# Reshaping a minibinder around a loop phenylalanine

A phenylalanine sits on a loop of our target, a predicted lactoylglutathione lyase from Mycobacteriales, with acidic residues and a set of strands nearby. A 69-residue minibinder with three helices covers this site. Every structure and shift in binding described here is computed from modelled interfaces, not measured.

Target: MARLQHDMIFINLPVSDLAASKRFYAGLGFKENTVFSDEHTASFEVSDAIVVMLLETARFSDFTKRPIVEKNGSREVLNCLSVCSTEDADEFVRRAQEFGGTITRELAAEGPMYGGAFDDPDGHGWELMYFDPEALAQMMPEG

Starting binder: GPGERIVMLKKAAHALLVYMRRNGLEDDPRMRAALKELFEEIAEAMDEDPSSYESAIQKYKDLAAELDQ

Computed backbone of the complex, before any changes:
Amino acid sequence: MARLQHDMIFINLPVSDLAASKRFYAGLGFKENTVFSDEHTASFEVSDAIVVMLLETARFSDFTKRPIVEKNGSREVLNCLSVCSTEDADEFVRRAQEFGGTITRELAAEGPMYGGAFDDPDGHGWELMYFDPEALAQMMPEG
Amino acid sequence: GPGERIVMLKKAAHALLVYMRRNGLEDDPRMRAALKELFEEIAEAMDEDPSSYESAIQKYKDLAAELDQ
């Protein structure tokens, strides 16, 4: 089947303390879009096409009758971001820890990949990965 | 409810704004009119529960008014 066209993703995250979550995501270096933020939600640009929407739990419950996962409960989703260098990975994890995140997987090299993971203040999981396309290509057989 | 509508309208307005920027359409009268309408609808939805939105209602009214150029 032909792939349909999708230009953006809005990742909705339920948050228990909007102010704390705003500090965390701004601390990571994502840009708050104040046009699309209000008293109960905050919009953060990861890129032009990737938006994180922080919704107070009451607002998130407007979209579902299912229980919202507790911080220490089950995990359903891990969001993985690529980064441009090992230095960027190190800095991103340092920021996550500084602004209230929790390291869930220490940064490490695994073959041509370098990555790790952390949770935000509500336990929403994020992963980071870097690979050097040139180094990876040199590891591939010539055919 | 109005909370759900507010979030949905904000996503639509954000997507329209990104489309306008990518295509150099920030000054296009039809695109500006469409964006203005979305901001007005956000303010109207918020006004159904105004105690929950002290400053945000006026923000969207002001944004809509700026598009009347």

That phenylalanine is the target's Phe36. Each mutant is built from and compared with the reference, the best binder so far.

## K10L, K11E, L17Q and A56S

Binder Lys10 touches target Phe36, hydrogen-bonds to its backbone and to Thr41, and pairs with Asp38. Binder Lys11 meets target Phe10 and Asn12, Leu17 rests against target Phe36, and Ala56 grazes target Asp38 and Glu39. What if all four change?

Prediction: Predicted affinity increases, making this the reference. Leu10 keeps only the nonpolar contact with target Phe36, while Glu11 and Gln17 retain their predecessors' partners. Ser56 adds hydrogen bonds to target Glu39, which may help, though no single mutation can take the credit.

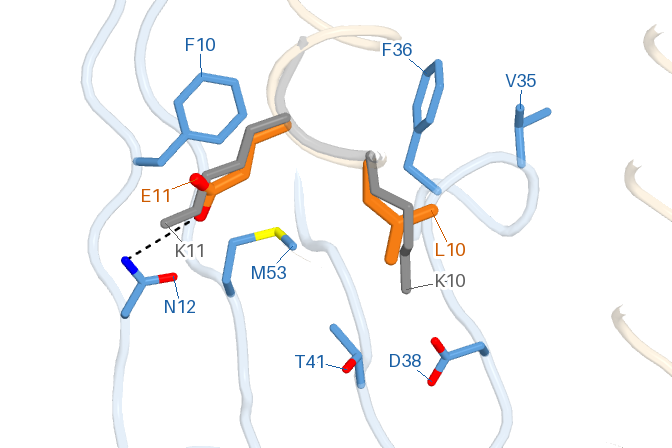
K10L and K11E, with old side chains gray, new ones orange and target residues, including Phe10, Asn12 and Phe36, blue. Here and below, any dashes link polar atoms that lie close in one sampled model; some don't hold up in repeat predictions, and the text doesn't count them.

## M46K and S51T

Binder Met46 lies against target Asp38, while Ser51, in a binder loop, has no steady partner. How do lysine and threonine fare?

Prediction: The calculation favors the pair, and both carry forward. Lys46 forms salt bridges with target Asp38 and Glu39, and Thr51 hydrogen-bonds to target His40 and Arg59. Binder Asp49 also pairs with that arginine. Better charge matching and a better anchored loop could both contribute.

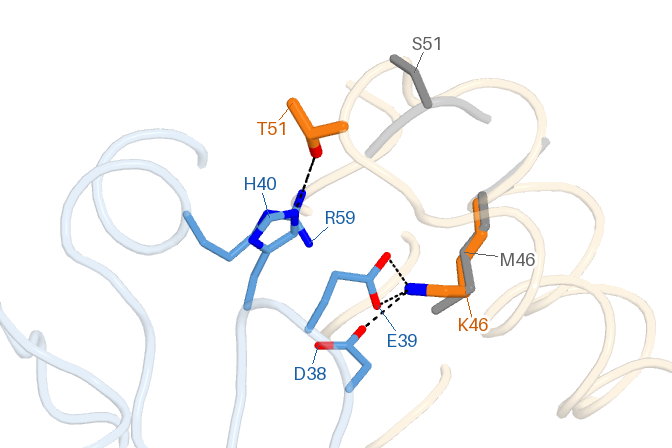
S51T and M46K beside target Asp38, Glu39, His40 and Arg59, with the old binder overlaid on the new pose.

## L10F and T51Y

Binder Leu10 touches target Phe36, and Thr51 bonds to target His40 and Arg59. What do aromatic rings do here?

Prediction: Predicted affinity is essentially unchanged, so the reference stays. The new phenylalanine also reaches target Asp38, Thr41 and Met53, but Tyr51 loses threonine's side-chain hydrogen bonds. The effects may cancel.

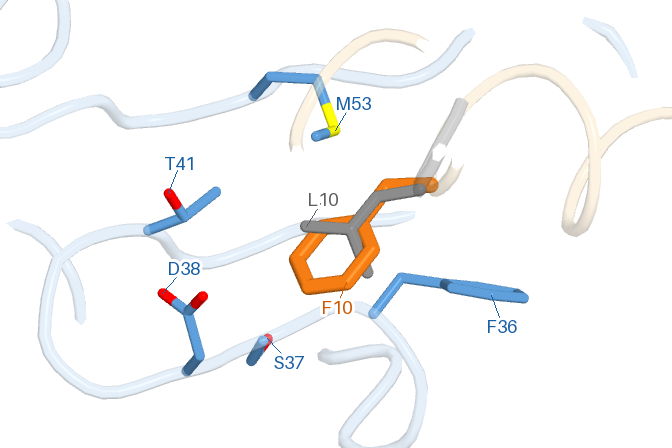
L10F among target Phe36, Asp38, Thr41 and Met53.

## Y19K

Tyr19, on the binder's first helix, makes no lasting contact with the target. Does a lysine there matter?

Prediction: This mutant is expected to be a stronger binder and becomes the reference. Lys19 has no steady partner either, so contacts do not explain the gain.

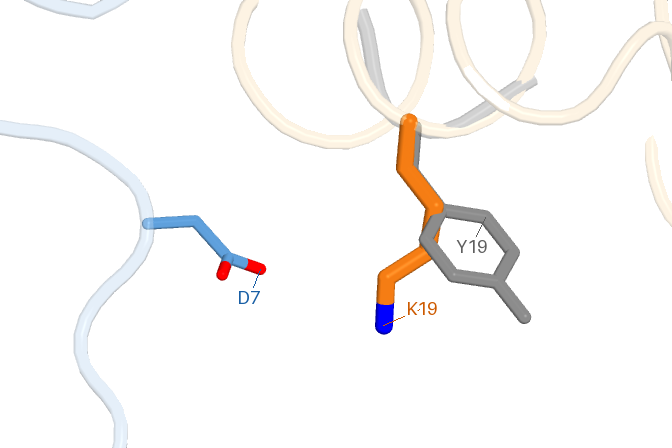
Y19K shown with target Asp7.

## I6L and Q17M

Binder Ile6 only brushes target Asp38 and Arg59, while Gln17 sits against target Phe36. What follows from leucine and methionine?

Prediction: Predicted affinity decreases sharply, and the pair is dropped. Both positions keep their partners, although binder Thr51 loses its hydrogen bond to target Arg59. That small change hardly accounts for so large a fall.

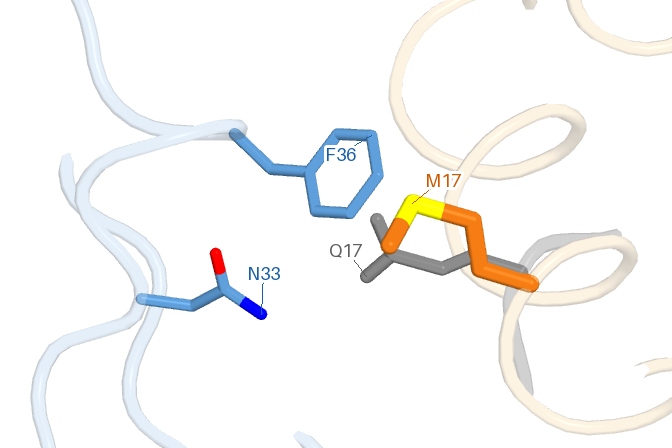
Q17M near target Asn33 and Phe36.

## A13I

The methyl group of binder Ala13, on the first helix, meets target Phe36. How does a larger hydrophobic group fare?

Prediction: The calculation strongly disfavors it, and the reference stands. The mutant cannot be placed reliably on the target. Isoleucine's branched side chain probably needs more room than the ring leaves.

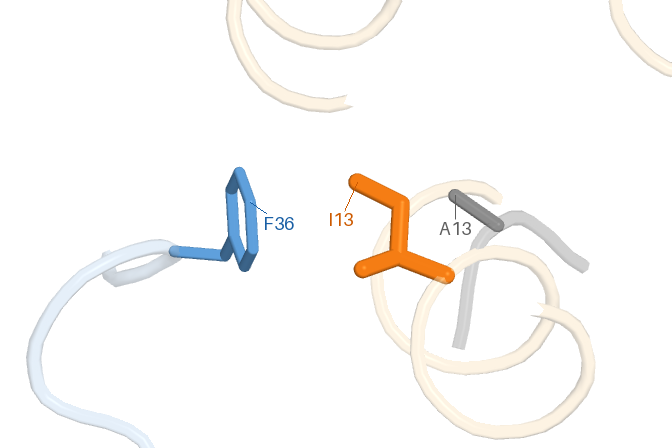
A13I beside target Phe36.

## E11K, Q17L, T51S and S56A

Binder Glu11 contacts target Phe10, Asn12 and Met53, and Gln17 touches target Phe36. Binder Thr51 bonds to target His40 and Arg59, and Ser56 to target Glu39. What if all four revert to their starting residues?

Prediction: A much weaker binder is expected, so none is kept. No dependable bound arrangement emerges. Removing the Ser56 hydroxyl may contribute, but the four effects cannot be separated.

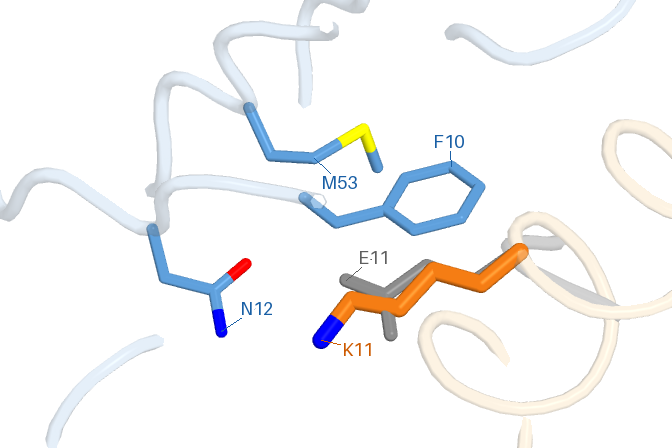
E11K with target Phe10, Asn12 and Met53.

## A13Y and H14N

Binder Ala13 touches target Phe36, while His14 nestles among target Phe10, Asn33, Phe36 and Val51 and hydrogen-bonds to Glu45. What if the first grows and the second shrinks?

Prediction: The pair is heavily disfavored by the calculation and discarded. Tyr13 reaches target Val35, and Asn14 bonds to target Ser43 but loses Asn33, Glu45 and Val51. Binder Phe39 also leaves target Phe36. Crowding at 13 and an underfilled space at 14 are both plausible.

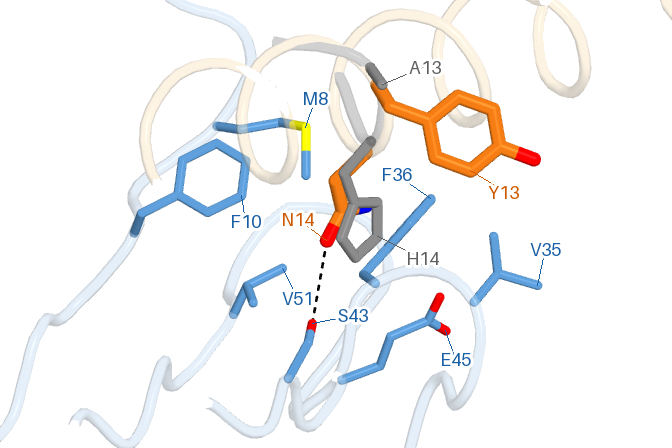
H14N and A13Y amid target Phe10, Val35, Phe36, Ser43, Glu45 and Val51.

## Y60H

Tyr60, on the binder's third helix, hydrogen-bonds to the target backbone at Val35 and Ser37. How does histidine compare?

Prediction: Predicted affinity decreases steeply, so tyrosine stays. His60 keeps only the bond to target Val35, and other contacts vanish, including binder Lys46's salt bridge to target Glu39. Histidine is probably too short to hold this loop as tyrosine does.

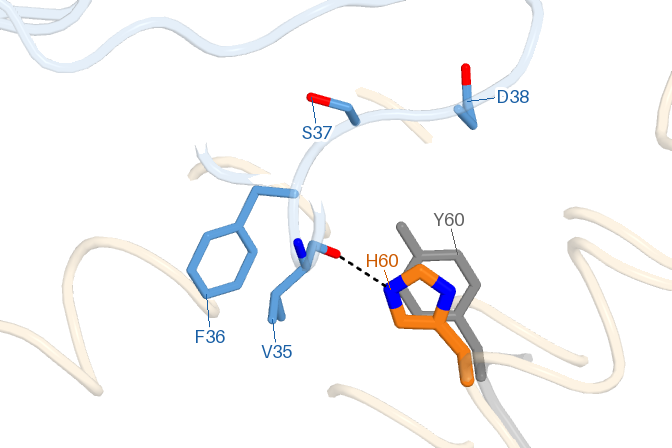
Y60H along the target loop from Val35 to Asp38.

## E4D and E11V

Binder Glu4 leans on target Phe63, while Glu11 touches target Phe10 and Met53 and hydrogen-bonds to Asn12. What do shorter side chains bring?

Prediction: This is expected to be a weaker binder and is set aside. Asp4 adds contact with target Asp62, while Val11 retains only target Phe10. Valine's side chain cannot hydrogen-bond, a likely cost, though Asp4 may share the blame.

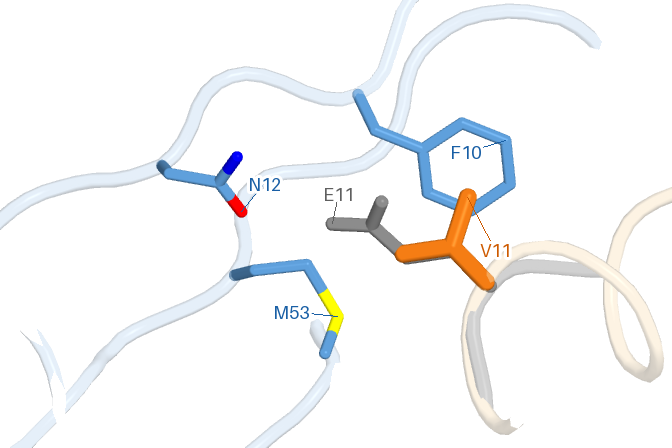
E11V facing target Phe10, Asn12 and Met53.

## S52N

Ser52, in the binder's loop, just skims target Glu39. What does asparagine change?

Prediction: Predicted affinity decreases, and serine remains. Asn52 makes fuller contact with target Glu39, but neighboring Thr51 loses its packing against target His40 and its bond to Arg59. The larger residue seems to disturb the loop's fit.

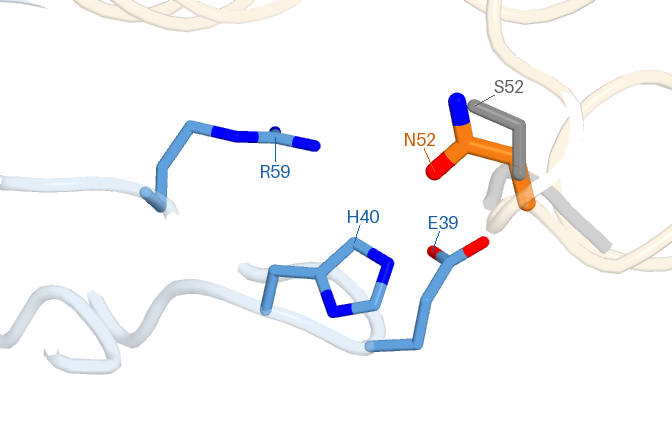
S52N near target Glu39, His40 and Arg59.

## E11K and Y53G

Binder Glu11 meets target Phe10, Asn12 and Met53, while Tyr53 lies against target Glu39 and makes a backbone hydrogen bond to it. What comes of reversing a charge and removing a ring?

Prediction: The calculation disfavors the mutant, leaving the reference in place. Lys11 keeps the same partners, and Gly53 keeps only the backbone bond. Lost packing or a floppier loop could be responsible, as could the charge reversal.

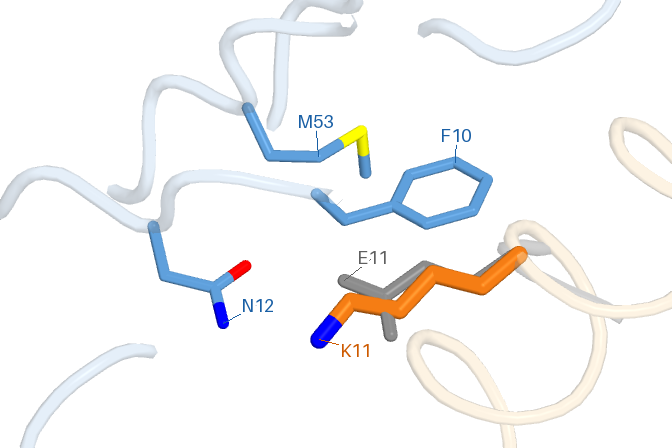
E11K next to target Phe10, Asn12 and Met53.

## H14Y and S52R

Binder His14 lies against target Phe10 and Phe36 and bonds to Glu45, while Ser52 hardly reaches target Glu39. What happens when both grow?

Prediction: Predicted affinity decreases greatly, and neither is retained. Tyr14 trades target Glu45 for Met8 and Ser43. Arg52 pairs with target Asp62 but approaches the similarly charged Arg59, which loses its salt bridge to binder Asp49. Repulsion, bulk at 14, or both may be at fault.

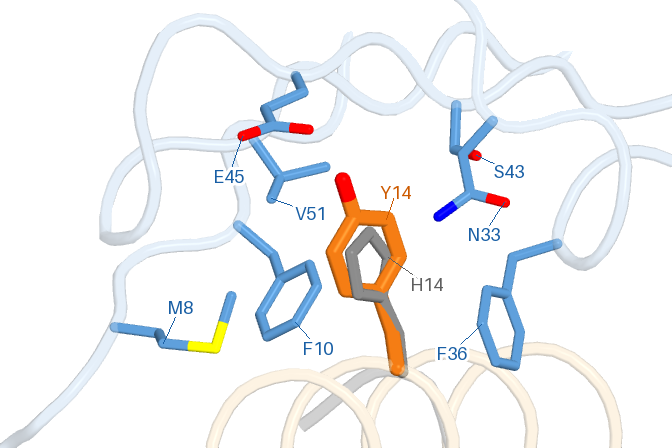
H14Y surrounded by target Met8, Phe10, Phe36, Ser43 and Glu45.

## R22Y and S52N

Binder Arg22 makes glancing contact with target Asp7, Asp48 and Ala49, as Ser52 does with target Glu39. How do tyrosine and asparagine work together?

Prediction: The mutant is expected to be a far weaker binder and is dropped. Its position on the target is uncertain. S52N alone costs less, suggesting that Tyr22 adds to the penalty.

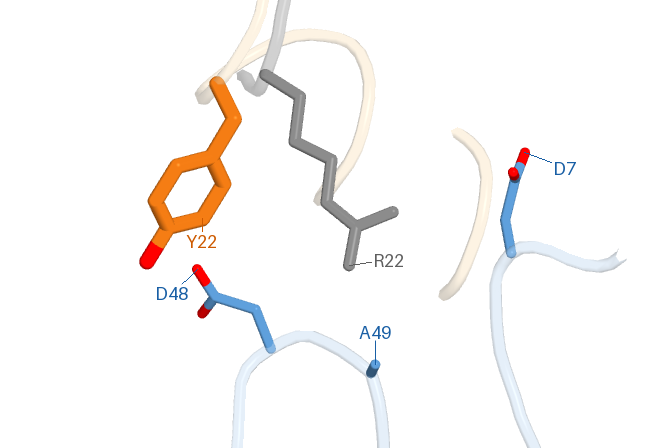
R22Y near target Asp7, Asp48 and Ala49, with the mutant overlaid on the earlier design's pose.

## A13G

Binder Ala13 rests on target Phe36. What if its methyl group goes?

Prediction: Glycine is favored by the calculation and joins the reference. Gly13 scarcely meets the ring, but binder Leu10 now reaches target Thr41, and binder His14 and Gln17 hydrogen-bond to target Asn33, with His14 releasing target Glu45. Although glycine usually destabilizes helices, here it may let this one settle closer.

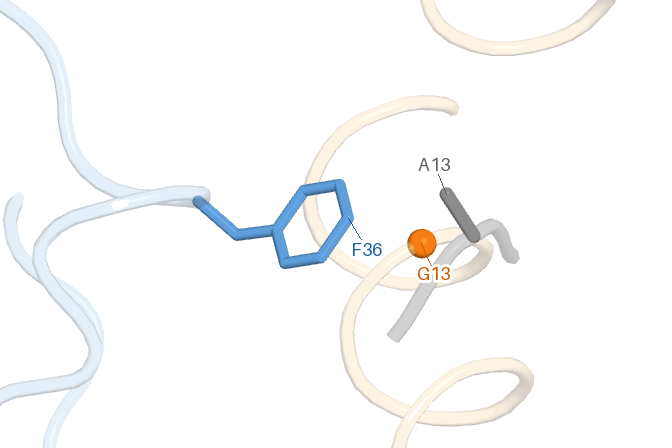
A13G opposite target Phe36.

## R22S

Binder Arg22 lightly touches target Asp7 and Asp48. Does serine make a difference?

Prediction: Predicted affinity holds about level, and the reference is kept. Ser22 grazes target Asp48, and binder His14 regains target Glu45. The arginine appears to contribute little.

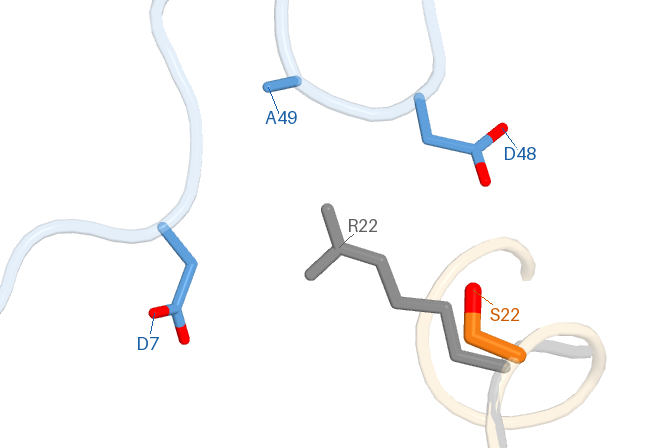
R22S with target Asp7, Asp48 and Ala49.

## What this target wants

The best design is the A13G mutant, which also carries K10L, K11E, L17Q, Y19K, M46K, S51T and A56S. Its modelled interface is confident, and its predicted affinity is far above the starting binder's.

Final binder: GPGERIVMLLEAGHALQVKMRRNGLEDDPRMRAALKELFEEIAEAKDEDPTSYESSIQKYKDLAAELDQ

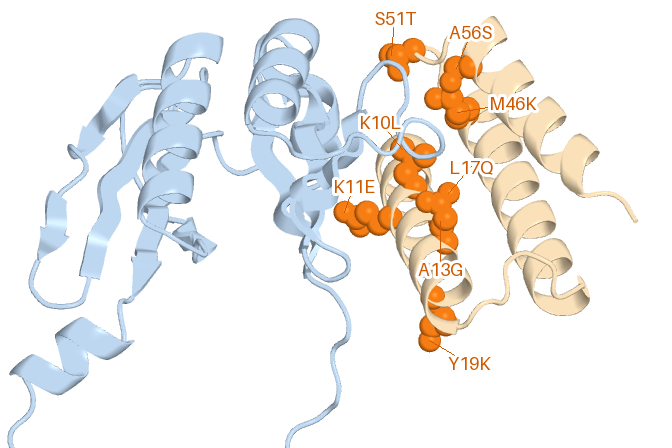
The final complex, with the target pale blue, the binder pale orange and side chains that differ from the start as orange spheres.

The predictions favor surrounding target Phe36 while leaving it room. Binder Leu10, Phe39 and Ile42 supply nonpolar surfaces, His14 and Gln17 combine packing with hydrogen bonds, and position 13 does best as glycine. Over the target's strands, a long polar residue such as binder Glu11 can touch target Phe10 while bonding to Asn12.

Along the rest of the target's loop, the favored partners are polar: a positive binder Lys46 for target Asp38 and Glu39, a Ser56 hydroxyl for target Glu39, Thr51 for target His40 and nearby Arg59, and the reach of Tyr60 for the target backbone. Of these, only Tyr60 is tested alone.

The calculations argue against bulk at binder position 13, histidine at 60 and enlarging Ser52. Replacing His14 also looks risky, though that evidence comes from paired mutations.